The target, a thioredoxin family protein from Actinomycetota: MHEVTKDNFRELVSEGTTLVDMWGPDCTTCLALMPDVERIAEEKQDVKVVTLEAPKARRLCMELKVMGLPAFLLFRDGEEVSRLAGPSLSAPALQEWLDENLKEVS

The starting nanobody (VHH): QVQLQESGGGLVQAGGSLRLSCKASGIILSRLITTWYRQAPGKERELVALIEDEGDTFTVDSVKGRFTISRDNVQNTVYLEMNNLKPEDTAVYYCNAQLWFGTEQYWGQGTQVTVSS

Structure prediction before any mutation:
């Protein structure tokens, strides 16, 4: 999985389908989901999976309207097409949301 | 007990101005992100502007240059100055407070803004 920053984020999401995992070191749910995000990255060859450490990119987070974690944003050709966020996200919910949104791409 | 109370809404002619207030009790807004959202009938609630704990602000493009968010730390109140109002600004405006990257949010009851043509 690629770690992105505020400086390269827009370029990295500009082409294709990108799943952005927004996380922070104090977000226990984010850390608990990381193995599942790694599995998704390995299994889904048609989706680029990147991580963004949100506390290091507060201005970008404001532009993306991300004030809480965990948050997952799905980009298609540089445009956000869906997001999943909330304090009680589970791995099954993440998988289901992603599968539903990828049906429209394939 | 945490409470956010919005005020300052009302009916105004297009081109007019209003100042919304969000007064907090039970929490200190200078330690939080305070966000104004709005919801027009039949539409989803949308973010309008926010001010974070260090005083940096963000305003969405559709209201940039017309709306200004600010905070008075002594009064524990966040304001939304709305100028050059348009009919499309008609909505219920809600105040929200949360920690950066936190899980708990506090919401006000909302204040109606109506802009007539």
């Amino acid at each position: 999985m690629h770690e992105v920053t505020k400086d390269n984020f827009r370029e990295l999401v500009s082409e294709g389908t990108t799943l952005v995992d927004m996380w922070g070191p104090d977000c226990t749910t984010c850390l608990a989901l990381m193995p599942d995000v790694e599995r998704i990255a390995e299994e889904k060859q048609d989706v680029k999976v990147v991580t963004l450490e949100a506390p290091k990119a507060r201005r970008l987070c404001m532009e993306l309207k991300v004030m809480g974690l965990p948050a997952f944003l799905l980009f298609r050709d540089g445009e956000e097409v869906s997001r999943l966020a909330g304090p009680s996200l589970s791995a099954p919910a993440l998988q289901e949301w992603l599968d539903e949104n990828l049906k429209e791409v394939s | 007990q945490v409470q956010l109370q919005e005020s300052g809404g009302g009916l105004v002619q297009a081109g007019g101005s209003l100042r919304l207030s969000c007064k907090a009790s039970g929490i200190i807004l200078s330690r939080l992100i305070t966000t104004w959202y709005r919801q027009a009938p039949g539409k989803e609630r949308e973010l309008v502007a926010l001010i974070e704990d260090e005083g940096d602000t963000f305003t969405v493009d559709s209201v940039k240059g017309r709306f200004t968010i600010s905070r008075d730390n002594v009064q524990n109140t966040v304001y939304l100055e709305m100028n050059n109002l348009k009919p499309e600004d008609t909505a219920v405006y809600y105040c929200n407070a949360q920690l950066w990257f936190g899980t708990e949010q506090y919401w006000g009851q909302g204040t109606q803004v109506t802009v007539s043509s």

The site comprised the target's helical residues Ala54, Pro55, Arg58, Arg59, Cys61, Met62 and Glu63, and its loop residues Lys65, Val66, Met67, Gly68, Leu69 and Pro87. The nanobody approached it mainly through CDR2 and CDR3, with help from CDR1 and the framework. All structures here were computed, and every statement about binding is a prediction from a modelled interface, not a measurement.

Residues are numbered sequentially along each chain, without antibody conventions. Substitutions always refer to the nanobody. Each mutant was built from and compared with the reference, the best design up to that point, which at first was the starting nanobody.

## Mutant 1

Trp100Tyr/Phe101Glu, in CDR3, was predicted to destabilize the complex severely. Trp100 had rested against the target's Arg58, Met62 and Met67, while Phe101 had filled a patch formed by target Ala54, Pro55, Arg58, Cys61 and Leu69. The mutant could not be placed reliably. Burying a carboxylate in that largely nonpolar patch was probably costly, though the smaller ring at 100 may have contributed.

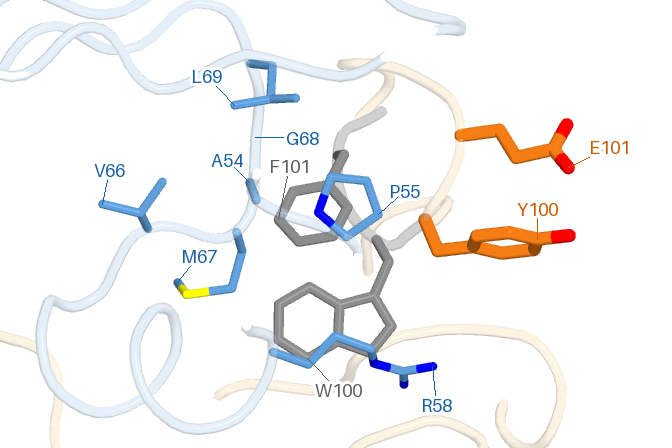
Trp100Tyr/Phe101Glu overlaid on the reference pose near target Pro55, Arg58, Met67 and Leu69, with old side chains gray, new ones orange and target residues blue. These views use one predicted model apiece and draw its polar contacts as dashes; the text goes by what most predictions agree on, which may be fewer bonds.

## Mutant 2

With Thr103Ala, the modelled interaction became much weaker. This CDR3 threonine had touched the target's Pro87, and no trustworthy arrangement emerged without it. So small a contact hardly explains the loss; threonine may also have supported the loop's shape.

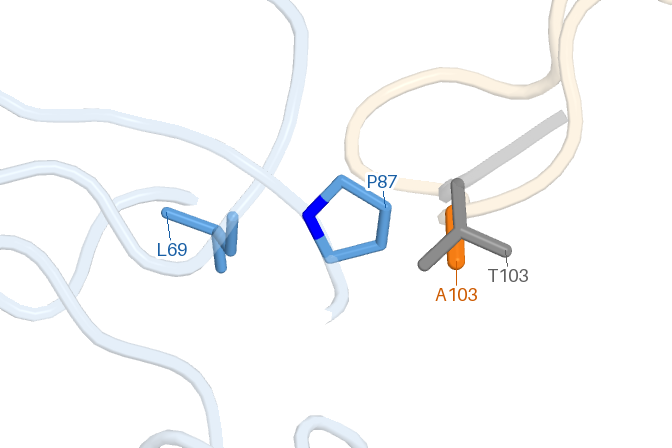
Thr103Ala beside target Leu69 and Pro87.

## Mutant 3

Leu50Val/Asp53Glu, in CDR2, left predicted binding essentially unchanged and was not kept. Valine still reached the target's Met62 and Met67, and glutamate preserved the salt bridge to its Arg58. Nanobody Glu52 gained a bridge to target Arg59 as Asp56 lost its own, and target Met67 lost its contact with Ile33 and its backbone hydrogen bond with Phe101. Conservative changes thus seemed tolerable here.

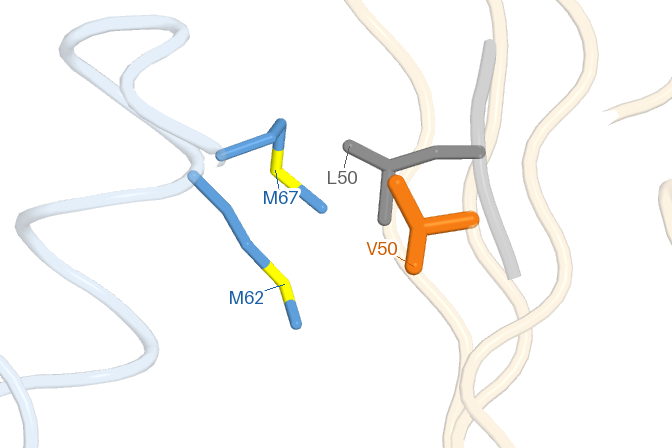
Leu50Val with target Met62 and Met67.

## Mutant 4

Leu50Trp/Phe101Met came out behind in the prediction. Trp50 kept the methionine contacts and added the target's Lys65. Met101 lay along target residues 66 to 69 but left Pro55, Arg58 and Cys61. Nanobody Thr57 and Phe58 also lost their hold on the target helix, suggesting that bulk at 50, the missing ring at 101, or both had shifted the fit.

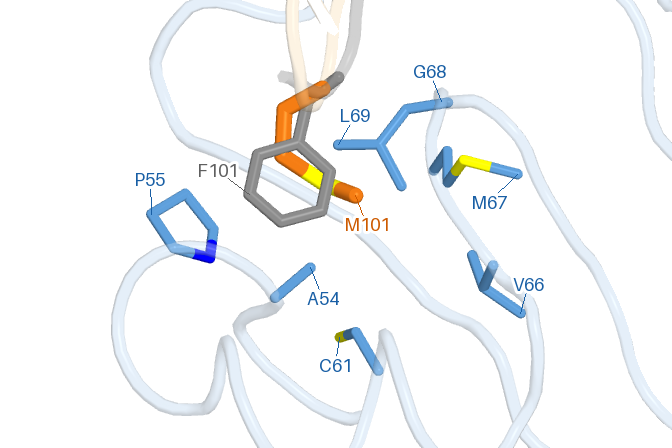
Phe101Met among target Ala54, Pro55, Cys61, Met67 and Leu69.

## Mutant 5

Gln98Lys was predicted to diminish binding sharply. The CDR3 glutamine had hydrogen-bonded to the backbone of target Met67, whereas the lysine mutant found no dependable placement. Lysine's compact charged tip may have been poorly accommodated beside the methionine, but the contacts did not establish a cause.

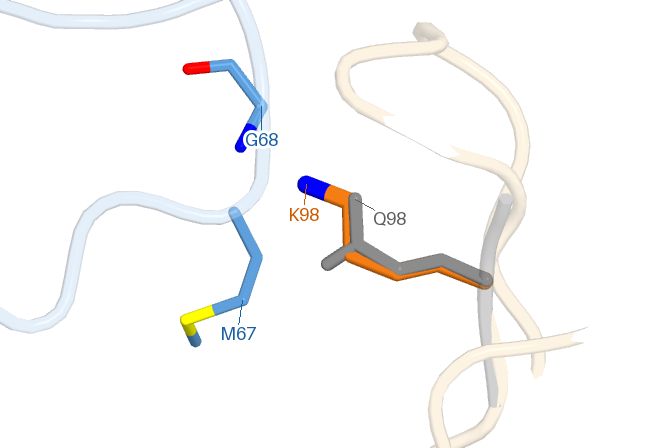
Gln98Lys overlaid on the reference pose by target Met67 and Gly68.

## Mutant 6

Leu50Lys/Asp53Glu fell far behind in the prediction, and its binding geometry was uncertain. Leu50 had lain against the target's Met62 and Met67, and Asp53 had paired with its Arg58. Since Glu53 was tolerated in mutant 3, the likelier cause was lysine, whose charge would have to shed water to sit against the methionines.

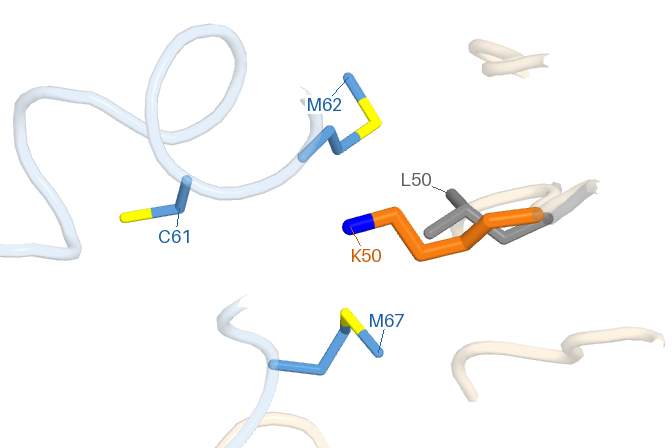
Leu50Lys overlaid on the reference pose near target Cys61, Met62 and Met67.

## Mutant 7

For Leu50Glu/Trp100Glu, the modelled interaction was far weaker. Both original side chains had covered the target's Met62 and Met67, and no credible complex formed with acids in their place. Any attraction to the nearby target arginines apparently could not repay the lost hydrophobic cover.

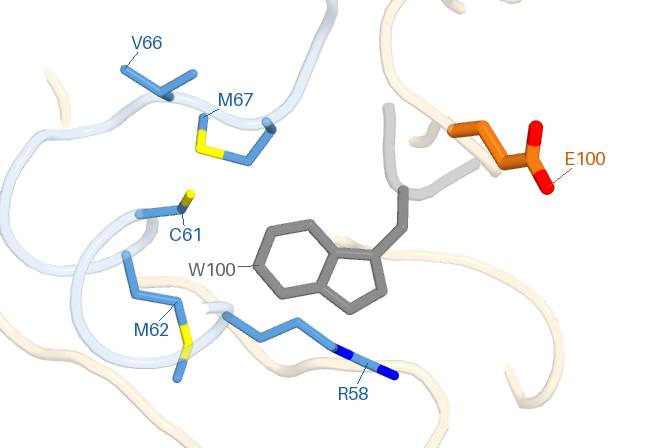
Trp100Glu overlaid on the reference pose near target Arg58, Met62 and Met67.

## Mutant 8

Phe58Tyr/Trp100Gln was predicted to destabilize the complex greatly. Phe58, in CDR2, had leaned on the target's Met62 and Glu63; the mutant had no well-defined position. Exchanging the broad indole at 100 for a small polar amide seemed more disruptive than adding a hydroxyl at 58, though neither was tested alone.

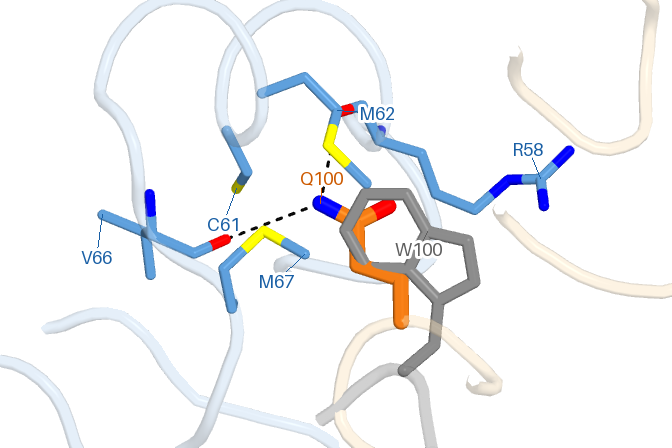
Trp100Gln near target Arg58, Cys61, Met62 and Met67.

## Mutant 9

Ile33Leu, in CDR1, made the modelled interaction weaker. Both isomers touched the target's Met67, so the contacts did not explain the difference. Isoleucine's branching close to the backbone may have given a snugger fit.

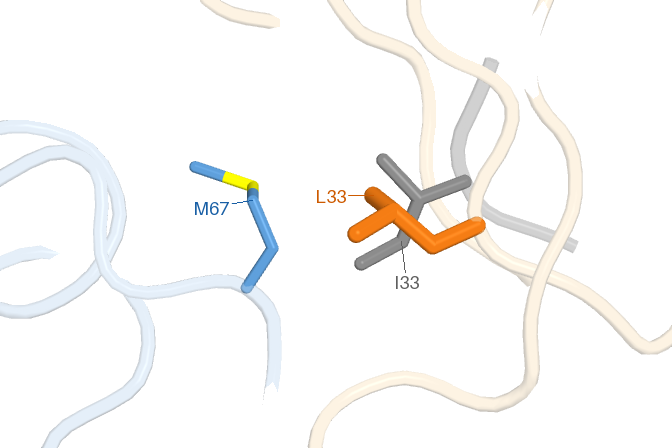
Ile33Leu beside target Met67.

## Mutant 10

Leu50Lys/Asp53Asn was predicted to diminish binding drastically, and its placement was unresolved. Asparagine could not preserve the salt bridge from position 53 to target Arg58. Yet mutant 6 had fared similarly with an acid there, which again implicated the charge placed against the target's methionines.

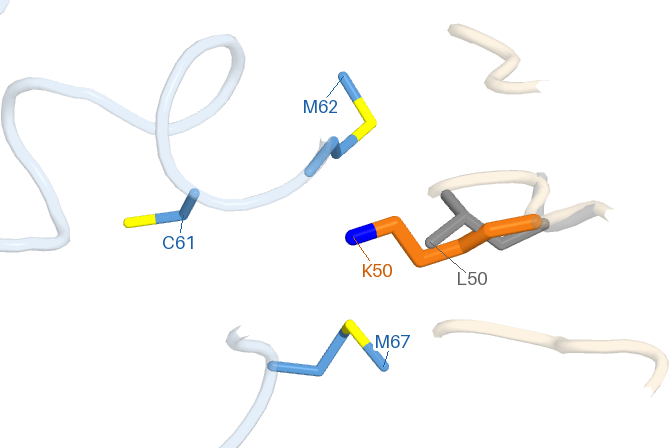
Leu50Lys overlaid on the reference pose beside target Cys61, Met62 and Met67.

## Mutant 11

Phe58Leu was predicted to stabilize the complex and became the reference. Leucine met the same target residues as phenylalanine, Met62 and Glu63. The gain therefore came without new partners, perhaps because a smaller aliphatic side chain settled against the helix more easily than a rigid ring.

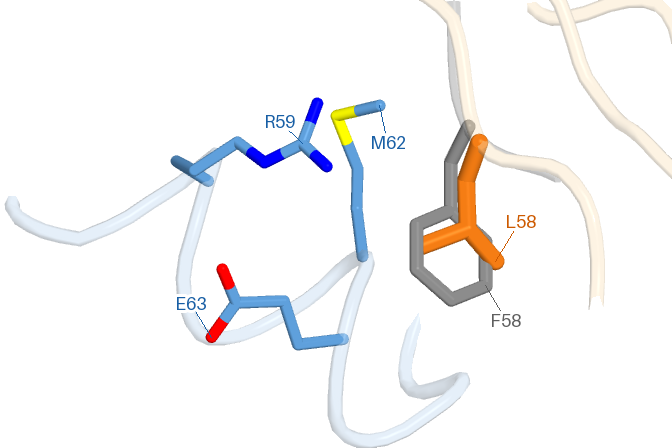
Phe58Leu with target Arg59, Met62 and Glu63.

## Mutant 12

Glu52Arg/Leu99Trp came out far behind in the prediction, with no reliable docking. Glu52 had formed a salt bridge with the target's Arg58 and touched its Met62, while Leu99, in CDR3, only grazed its Met67. Reversing the charge at 52 plausibly turned attraction into repulsion, although the bulky tryptophan could also have disturbed CDR3.

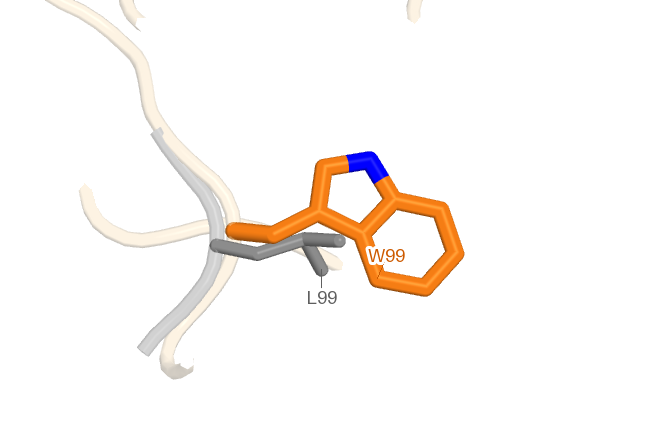
Leu99Trp overlaid on the reference pose, with no target residue close enough to be drawn.

## Mutant 13

Glu52Asp/Thr57Ile, in CDR2, was predicted to boost binding, and both substitutions were carried forward. The shorter acid retained its salt bridge to target Arg58 and its contact with Met62. Ile57 kept the hydrogen bond to target Arg59, which used the nanobody's backbone and needed no hydroxyl. Asp56 lost its bridge to target Arg59, and Leu58 left target Glu63, so the contacts did not account for the gain.

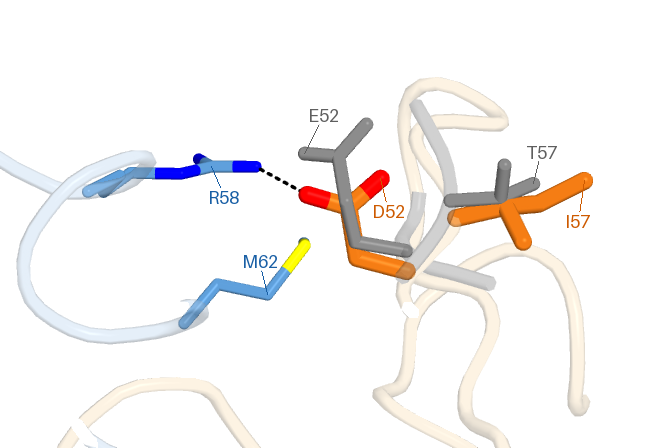
Glu52Asp/Thr57Ile with target Arg58 and Met62.

## Mutant 14

With Leu50Ile/Gln98Arg, the modelled interaction grew stronger, and this mutant became the reference. Ile50 maintained hydrophobic contact with the target's Met62 and Met67. Arg98 lay against Met67, as glutamine had, but gave up the hydrogen bond to its backbone. Neither that bond's loss nor positive charge alone could therefore readily explain mutant 5. Arginine's flat guanidinium may suit the methionine better than lysine's tip, but the credit could not be divided between the substitutions.

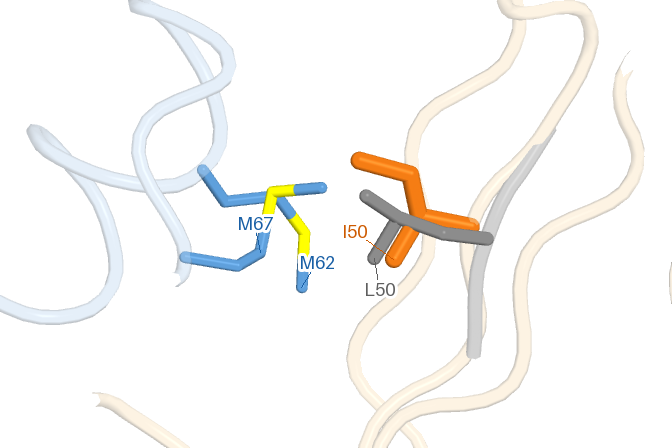
Leu50Ile against target Met62 and Met67.

## Mutant 15

Leu58Glu/Trp100Gln was predicted to destabilize the complex heavily. In the new reference, Leu58 touched the target's Met62 and Lys65, and Trp100 spanned its Arg58, Cys61, Met62 and Met67. The mutant could not be positioned with confidence, probably because both polar replacements stripped nonpolar cover from Met62.

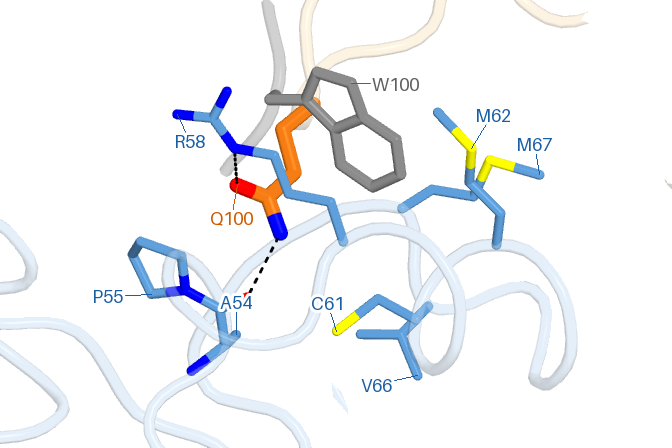
Trp100Gln near target Arg58, Cys61, Met62 and Met67.

## Mutant 16

Asp52Pro/Leu99Pro made the modelled interaction much weaker. Pro52 still touched the target's Met62 but could not pair with its Arg58, and Pro99 remained marginal to Met67. Nanobody Glu54 also lost its bridge to Arg58, Asp56 left target Met62 while gaining a backbone hydrogen bond to Arg59, and Trp100 left target Cys61. The prolines may have distorted the loops besides removing a useful charge.

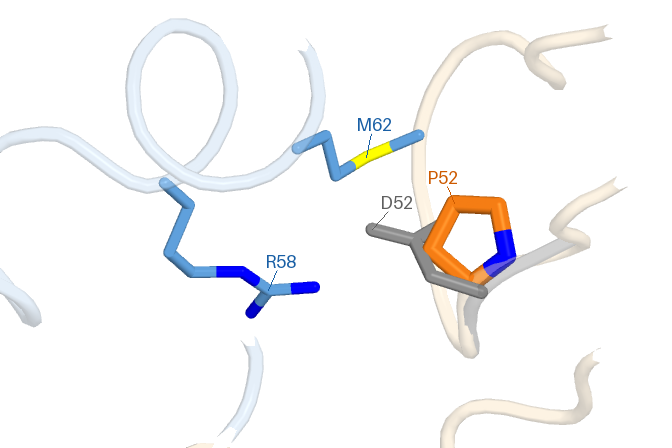
Asp52Pro with target Arg58 and Met62.

## Mutant 17

Asp56Thr/Leu58Phe came out behind in the prediction. Thr56 stayed against the target's Met62 but lacked the salt bridge to Arg59, which Asp56 had regained in the current reference. Phe58 contacted target Met62 and Glu63 instead of Met62 and Lys65. Undoing the substitution of mutant 11 probably contributed, and the lost charge may have too.

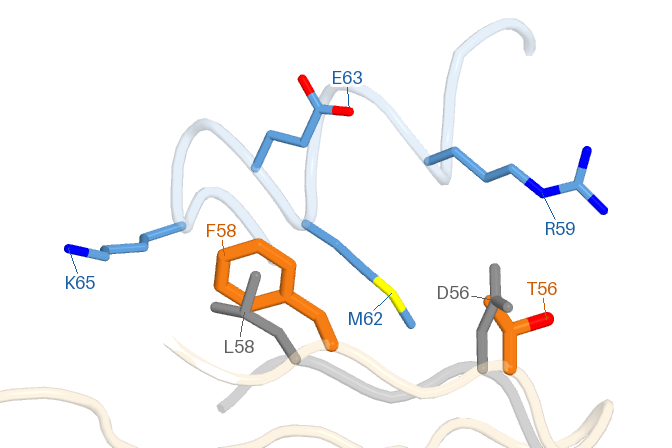
Asp56Thr/Leu58Phe with target Arg59, Met62, Glu63 and Lys65.

## Mutant 18

Phe101Leu was predicted to diminish binding greatly. Leucine kept the backbone hydrogen bond with target Met67 and gained contact with Gly68, but no longer nestled against Arg58, Cys61 or Met67. Trp100 picked up target Ala54 and Pro55, while Asp52 and Asp56 left target Met62 and Glu54 lost its salt bridge. Hydrophobicity alone was apparently insufficient: the phenyl ring's shape seemed to set the fit of the wider interface.

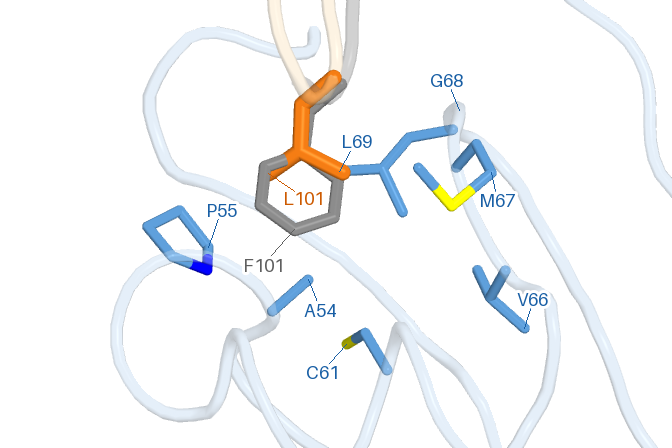
Phe101Leu among target Ala54, Pro55, Gly68 and Leu69.

## Mutant 19

For Asp56Tyr/Phe101Trp, the modelled interaction was far weaker. Tyr56 leaned against the target's Arg59, giving up the salt bridge and the Met62 contact. Trp101 kept most of phenylalanine's partners but traded target Arg58 for Gly68. Ile57 lost its hydrogen bond to target Arg59, and Trp100 left target Cys61. Either larger side chain could have pushed the loops out of register.

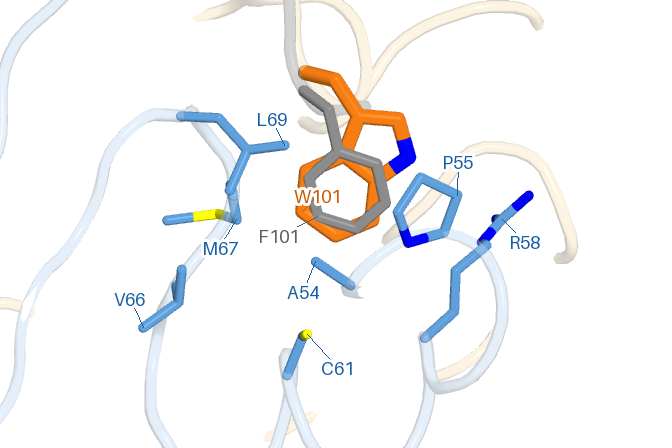
Phe101Trp among target Ala54, Pro55, Arg58, Cys61, Met67 and Leu69.

## The resulting design

The best design was mutant 14, carrying Leu50Ile/Glu52Asp/Thr57Ile/Phe58Leu/Gln98Arg. It came out far ahead of the starting nanobody in the prediction, with a confidently modelled interface.

Its sequence: QVQLQESGGGLVQAGGSLRLSCKASGIILSRLITTWYRQAPGKERELVAIIDDEGDILTVDSVKGRFTISRDNVQNTVYLEMNNLKPEDTAVYYCNARLWFGTEQYWGQGTQVTVSS

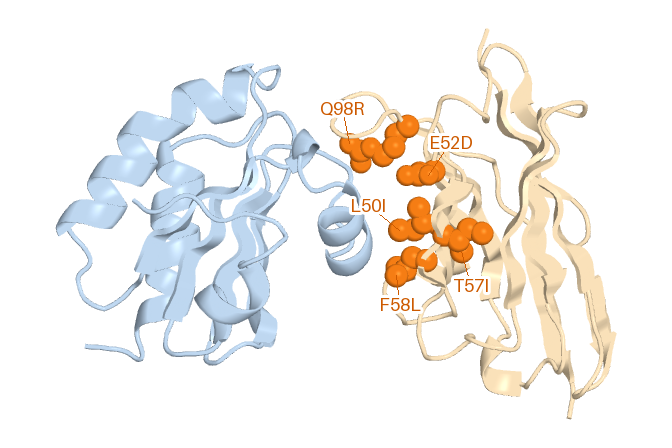
The whole final complex, with the target pale blue, the nanobody pale orange and side chains that differ from the start as orange spheres.

The predictions favored a hydrophobic core over the target's Met62 and Met67, supplied by nanobody Ile33, Ile50, Leu58 and Trp100, with framework Leu47 against target Lys65. Position 50 suited a medium-sized aliphatic side chain, and position 58 preferred leucine to phenylalanine. Phe101 fitted the target patch around Ala54, Pro55, Cys61 and Leu69, and its backbone bonded to that of Met67. Thr103, beside target Pro87, was also worth keeping.

Around that core, the predictions favored acids at nanobody positions 52, 53 and 54 facing target Arg58, and at 56 facing Arg59. Isoleucine at 57 and arginine at 98 were each favored as part of a pair of substitutions.

The changes to avoid, by the same predictions, were charges at 50, lysine at 98, leucine at 33, alanine at 103, and leucine at 101. Every mutant that replaced Trp100 or Phe101, or removed the acid at 52, also fell behind, though usually with a second substitution present. The modelled gains came mostly from modest changes of shape that kept nonpolar side chains on the target's methionines and acids at its arginines.